# A Minibinder on the Tryptophan Face of a Toluene Tolerance Protein

One tryptophan stands out at this site, set in a greasy sheet flanked by charged helices. The target is the toluene tolerance protein from Rhodospirillales, possibly only one domain of it. The binder is a 93-residue minibinder. Every structure and every binding outcome described here was computed, not measured.

Target sequence: MEAIGRFTLGRYWNVATPAQQTEYQALFRKMVVNVYAQRFGDYKGQKFEVKSARPVGNEDVLVSSFIIPTDGSDNIQVDWRVRNRGGSFKIVDVLVAGVSMSVTQRSDFSSVIQRGGGKLDVLIDYLKQKS

Starting minibinder sequence: MSSFRDRRRRRRRFRRIKDLARVLFQFAVLFDEYVGVDALDKLHDPDDVKEFISIFLQFFQELLRNAKNEDAFEKFQEKFLEKLEPLFAKINN

The tryptophan is the target's Trp80. In the starting model, the binder's Leu24, Ile53, Phe56 and Leu57 packed on it. Binder helix 1 also ran along the target's helices, where its Asp19, Arg22 and Glu33 paired with the target's Arg39, Asp108 and Arg29. Binder helix 3 covered the strands around the target's Phe48 and Val50.

## The End of Helix 1 and the Loop After Helix 2

The first mutant carried V29I, D41S and H44K. In the starting binder, Val29 packed on the target's Ile4, Asp41 packed on and hydrogen-bonded to Ser88, and His44 only grazed Phe89. This mutant was expected to be a stronger binder than the start, and became the running best. Ile29 now reached the target's Phe7 and Phe28, Ser41 kept its packing on Ser88 without the hydrogen bond, and Lys44 still only grazed Phe89. The larger greasy side chain at 29 may have helped, though the three substitutions were not separated.

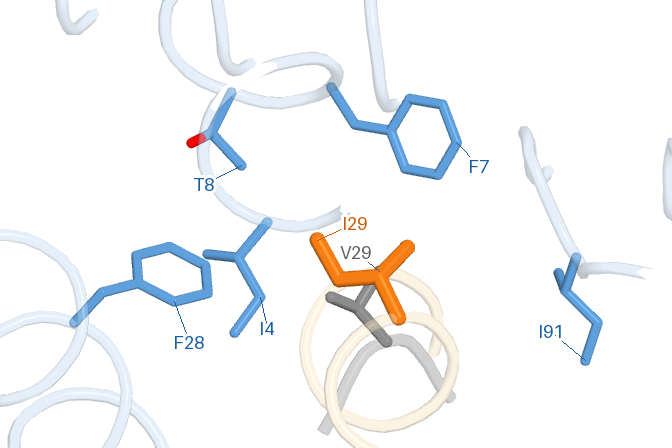
V29I beside the target's Ile4, Phe7 and Phe28, with the old side chain gray, the new one orange and the target blue. Throughout, dashed lines are the polar contacts of just the one model drawn; some don't hold up in repeat predictions, and the text doesn't count them.

The next mutant combined K44L and L64K. Lys44 had grazed the target's Phe89, while Leu64 packed on Phe40, Tyr43 and Phe48. Predicted affinity fell sharply, so the running best stood. Leu44 made the same slight contact. Lys64 gained a side-chain hydrogen bond to the backbone of Tyr43 but lost Phe48; a charge placed among aromatic rings is a likely cost.

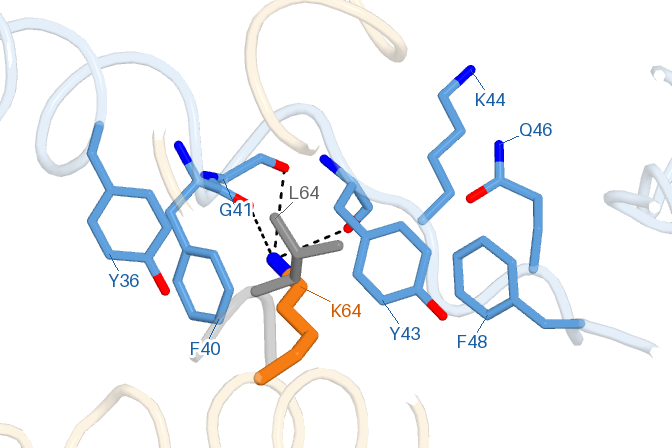
L64K among the target's Phe40, Tyr43 and Phe48.

L30F and E33V came together. Leu30 had packed on the target's Ile4, Phe28, Arg29 and Val32; Glu33 packed on Met1, hydrogen-bonded to its backbone and formed a salt bridge with Arg29. The modelled interaction became much weaker, and the pair was dropped. Phe30 lost Ile4 and Phe28, and Val33 kept only Met1. An uncharged side chain cannot pair with Arg29, which probably contributed.

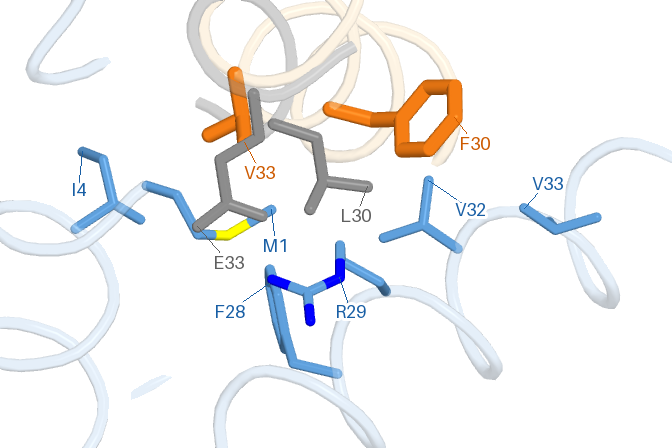
L30F and E33V near the target's Met1, Ile4, Phe28 and Arg29.

## Binder Position 50 and the Strand Surface

Another mutant paired E33F with K50M. Glu33 still held the target's Met1 and Arg29, and Lys50 packed on Val50, Ser52 and Ala53. It scored below the running best. Met50 kept all three neighbors, whereas Phe33 shifted to the target's Ala3 and Ile4. The visible loss was thus at position 33, where the charge facing Arg29 was gone, though the pairing leaves that unproven.

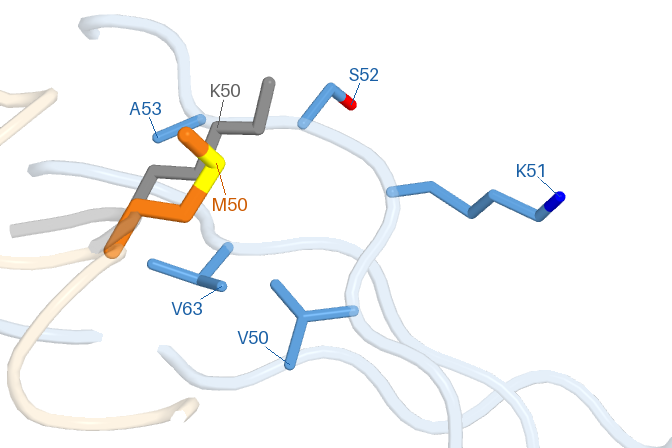
K50M over the target's Val50, Ser52 and Ala53.

K50A was then tried with L63M. Lys50 had the same three strand contacts, and Leu63 had no steady one. Predicted binding was essentially unchanged, and the running best was kept. Ala50 merely brushed the target's Val50, Ala53 and Val63, while Met63 now packed on Tyr36. Possibly that gain offset the loss; equally, the Lys50 contacts may matter little.

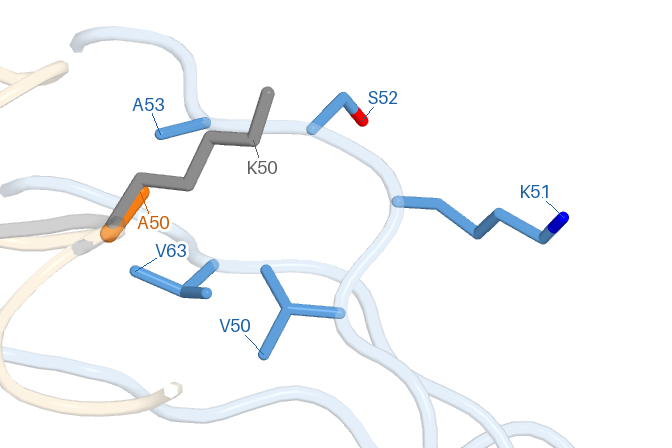
K50A over the target's Val50, Ser52 and Ala53.

The following mutant joined K50Q, F52H and F60V. Besides Lys50 on the strands, Phe52 lightly touched the target's Ile91 and Phe60 packed on Phe48. Predicted affinity dropped heavily, and the mutant was set aside. Its modelled pose was too uncertain to read any contacts. Two aromatic side chains were lost at once, a plausible but unseparated cause.

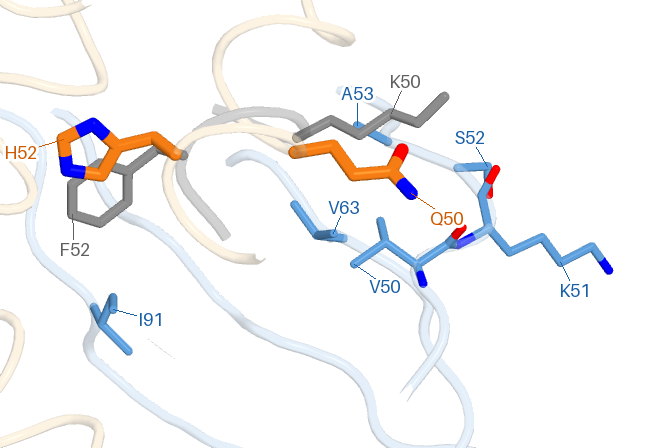
K50Q and F52H laid onto the earlier design's pose, near the target's Val50, Ala53 and Ile91.

## Polar Contacts Near Gly45 and Arg39

D45S and R65D were introduced next. Asp45 had no steady target contact, and Arg65 only grazed the target's Lys44. The mutant scored above its predecessor and became the new running best. Ser45 still touched nothing steadily, but the side chain of Asp65 hydrogen-bonded to the backbone of the target's Gly45. Replacing a positive charge beside Lys44 with a negative one probably suited this edge.

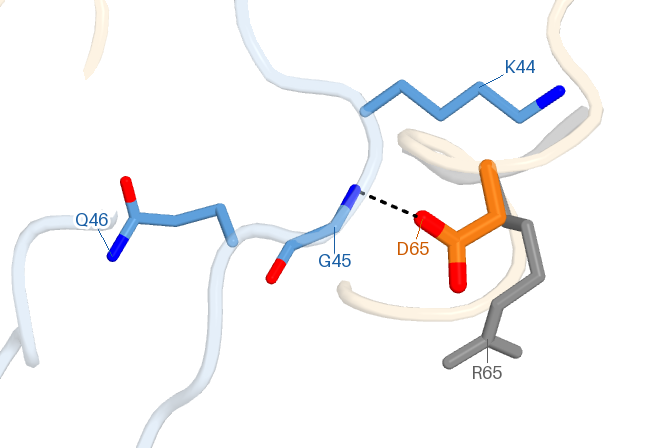
R65D near the target's Lys44, Gly45 and Gln46.

D19Q and S54N followed. Asp19 lay lightly against the target's Arg39 and Tyr43, and Ser54 packed on Val50. This mutant was expected to be a weaker binder, and neither substitution was carried forward. Gln19 and Asn54 kept the same neighbors, so the contacts explain little. Glutamine does lack the negative charge that favors Arg39, which may account for part of the drop.

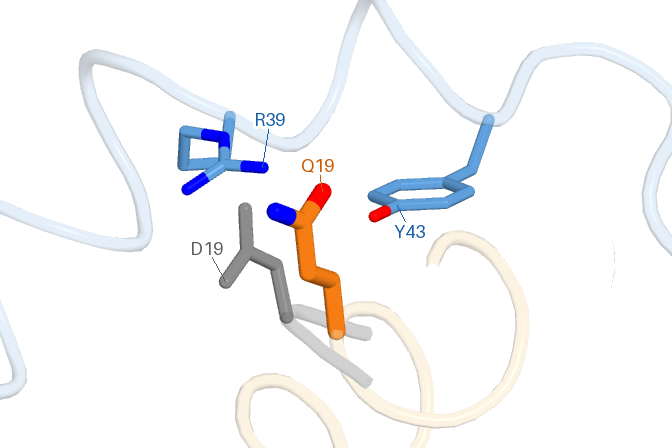
D19Q beside the target's Arg39 and Tyr43.

## Around Trp80 and the Neighboring Strands

A21F was combined with L43F. Ala21 had packed on the target's Val96, and Leu43 on Phe89. The modelled interaction weakened greatly, leaving the running best in place. Phe21 actually spread over more of the target: Phe48, Ile67, Val78, Trp80, Val94 and Val96. Phe43 stayed on Phe89. More contact did not mean better predicted binding; the bulk of Phe21 perhaps crowded a close-packed spot.

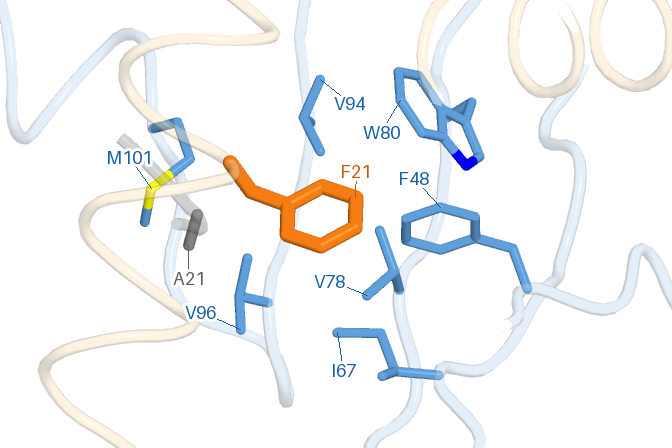
A21F among the target's Phe48, Trp80, Val94 and Val96.

Three substitutions, R22E, L43Y and L57M, formed the next mutant. Arg22 made a salt bridge with the target's Asp108, Leu43 packed on Phe89, and Leu57 packed on Phe48 and Trp80. Predicted affinity again fell by a large margin, and the mutant was rejected. Tyr43 and Met57 kept their old neighbors and added others, but Glu22 had no steady contact. Its negative charge would be expected to repel Asp108, the clearest suspect of the three.

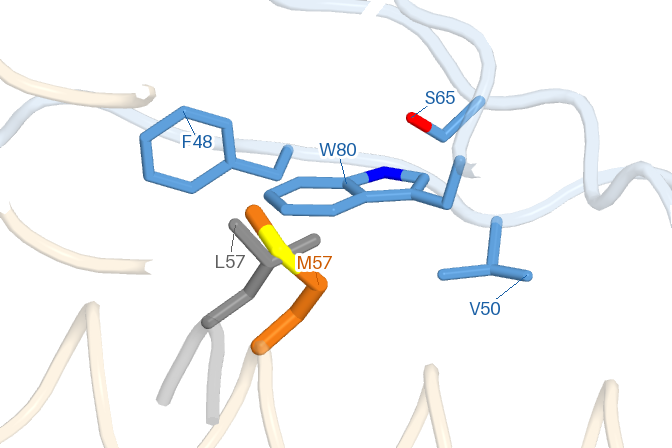
L57M near the target's Phe48, Val50 and Trp80.

With L24T and E33N, the mutant altered Leu24, which packed on the target's Trp80, and Glu33, which packed on Met1 and Ile4 and hydrogen-bonded to the backbone of Met1. It scored below the running best, which was retained. Thr24 still packed on Trp80, but Asn33 barely met Met1, and the binder's unchanged Arg22 lost its salt bridge with Asp108. The smaller, more polar Thr24 and the lost charge at 33 are both possible causes.

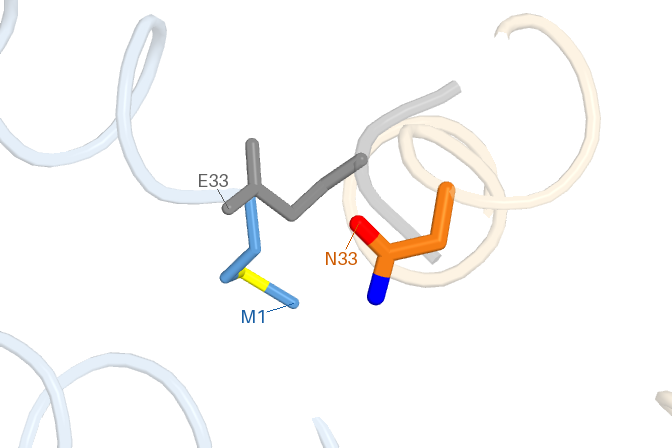
E33N at the target's Met1, with the old binder laid onto the new pose.

## From Gln105 Across to Lys90

Q26N and V37E were tested together. Gln26 packed on the target's Phe28 and Val32 and hydrogen-bonded to Gln105, while Val37 just touched Ser88. Predicted binding improved, and both substitutions entered the running best. Asn26 kept Val32 and Gln105 but gave up Phe28. Glu37 packed on Ser88 and Lys90 and formed a salt bridge with Lys90, replacing one from the binder's own Asp32. The new pairing of opposite charges is the likeliest benefit, though not an isolated one.

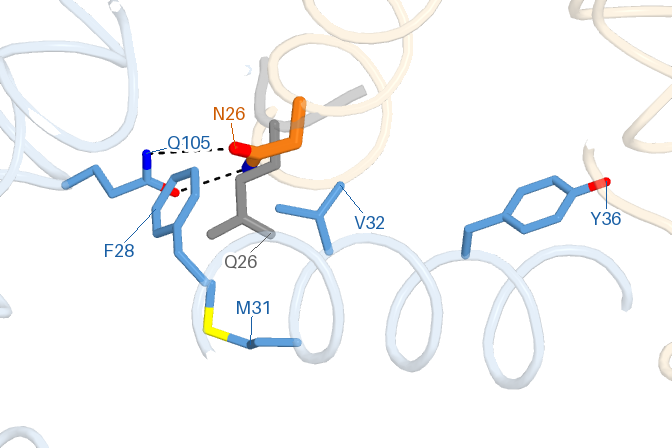
Q26N near the target's Phe28, Val32 and Gln105.

V23M and E70K came next. Val23 packed on the target's Arg39 and Phe40; Glu70 had no steady contact. Predicted binding was about the same, so nothing was carried over. Met23 packed on Tyr36, Phe40 and Tyr43, while Lys70 remained without a partner. The longer greasy side chain gained aromatic neighbors, but the backbone hydrogen bond from the binder's Leu20 to Tyr43 disappeared, perhaps canceling the gain.

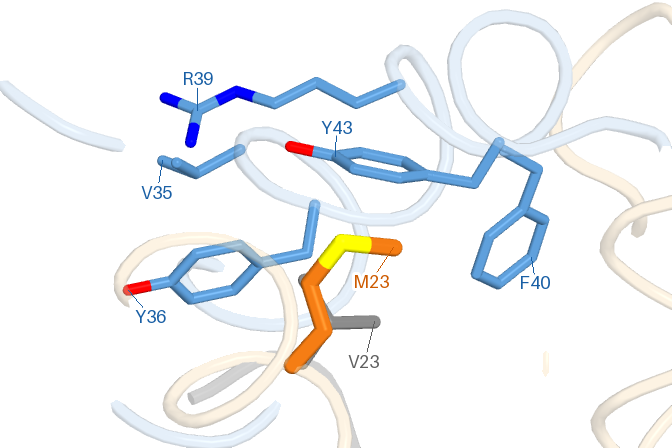
V23M among the target's Tyr36, Arg39, Phe40 and Tyr43.

A21G, E33M and E70K made up another mutant. Ala21 packed on the target's Val96 and Met101, Glu33 packed on Met1 and hydrogen-bonded to the backbones of Met1 and Glu2, and Glu70 was free of the target. The mutant was expected to be a weaker binder and was not kept. Gly21 only skimmed Val94, Val96 and Met101, Met33 packed on Met1 and Arg29, and Lys70 touched nothing steadily. Losing the Ala21 methyl group and the Glu33 hydrogen bonds could each have contributed.

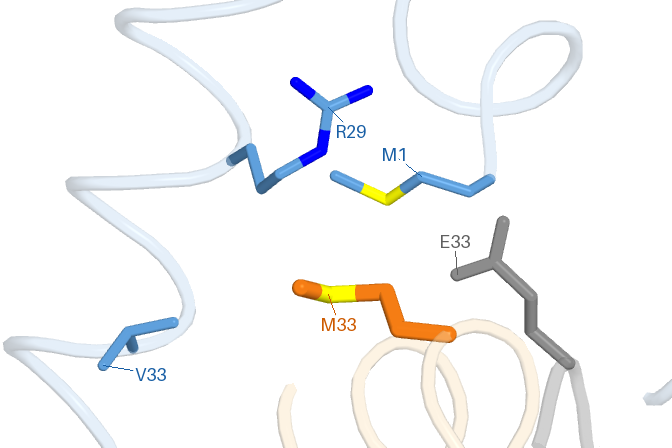
E33M near the target's Met1 and Arg29, with the old binder laid onto the new pose.

## The Tyr43 Corner and the Outer Strands

D19E, L64M and D65V changed three neighbors of this corner. Asp19 made a salt bridge with the target's Arg39, Leu64 packed on Phe40, Tyr43, Gln46 and Phe48, and the Asp65 side chain hydrogen-bonded to the backbone of Gly45. Predicted affinity fell, and the running best survived. Glu19 found no steady partner, Met64 kept only Phe40 and Tyr43, and Val65 brushed Tyr43. Valine's side chain cannot make the lost hydrogen bond, one probable cost among several.

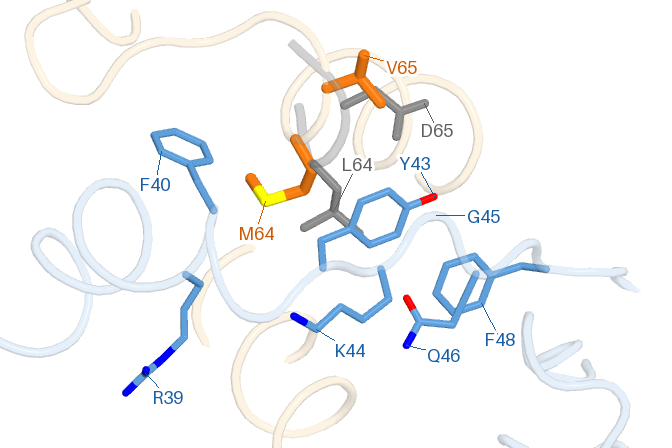
L64M and D65V near the target's Phe40, Tyr43, Gly45 and Phe48.

The next mutant held P46E, K50W and Q77K. Pro46 packed on the target's Val61, Lys50 on Val50, Ser52 and Ala53, and Gln77 grazed Arg29. The modelled interaction was weaker, and the substitutions were discarded. Glu46 met Pro55 and Val61, Trp50 kept all three strand contacts, and Lys77 lost its slight touch. A charge against greasy Pro55 and Val61 may have been unfavorable, but the contacts do not settle it.

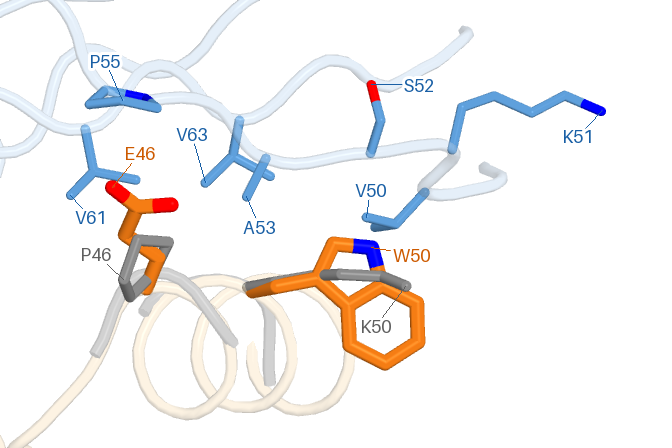
P46E and K50W near the target's Val50, Ala53, Pro55 and Val61.

Last came R16E, R22K and L40I. The Arg16 side chain hydrogen-bonded to the backbone of the target's Asp42, and its backbone bonded to Tyr43, on which it also packed. Arg22 paired with Asp108, and Leu40 grazed the strand around Phe89. Predicted affinity fell far below the running best, which remained unchanged. Lys22 preserved its salt bridge and Ile40 packed on Phe89, but Glu16 had no steady contact. Repulsion between Glu16 and nearby Asp42 is a plausible cause.

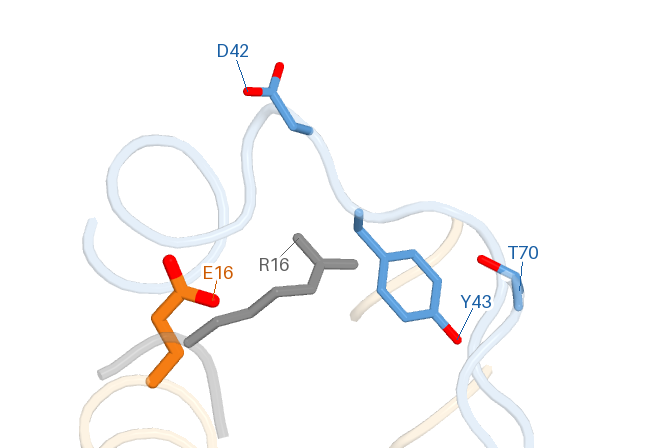
R16E near the target's Asp42 and Tyr43.

## What This Target Wants From a Binder

The best design overall was therefore the Q26N and V37E mutant, which also carried V29I, D41S, H44K, D45S and R65D. It was predicted to bind far more strongly than the start.

Final minibinder sequence: MSSFRDRRRRRRRFRRIKDLARVLFNFAILFDEYVGEDALSKLKSPDDVKEFISIFLQFFQELLDNAKNEDAFEKFQEKFLEKLEPLFAKINN

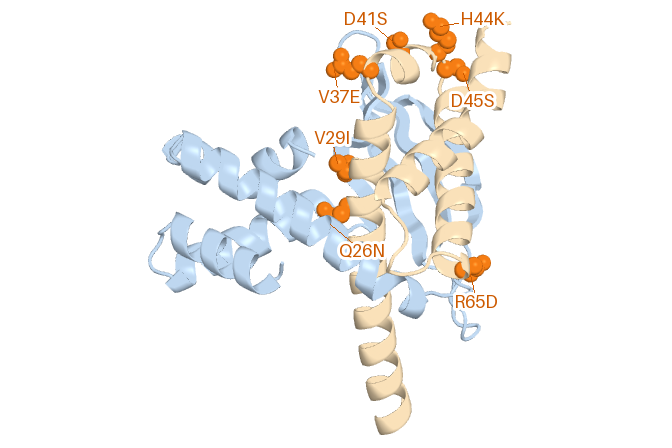
The whole final complex, target pale blue and binder pale orange, with side chains that differ from the start as orange spheres.

The predictions favor a greasy core: binder Leu24, Ile53, Phe56 and Leu57 around the target's Trp80, and Leu64 against Phe40, Tyr43 and Phe48. Position 21 seems to want a small side chain, since mutants with either glycine or phenylalanine there scored lower, though always alongside other substitutions.

Around that core, charge should complement the target. The models favor Asp19 toward Arg39, Arg22 toward Asp108 and Glu37 toward Lys90, with Arg16 and Asp65 reaching the backbones of Asp42 and Gly45. Glu33 is worth keeping near Met1 and Arg29: all four replacements came in mutants that scored lower, although none was tested alone. Position 50 is less clear, because alanine was tolerated alongside L63M while methionine, glutamine and tryptophan appeared only in weaker combinations.

The predictions advise against a lysine at position 64, acidic side chains facing Asp42 or Asp108, and added bulk valued only for its extra contacts.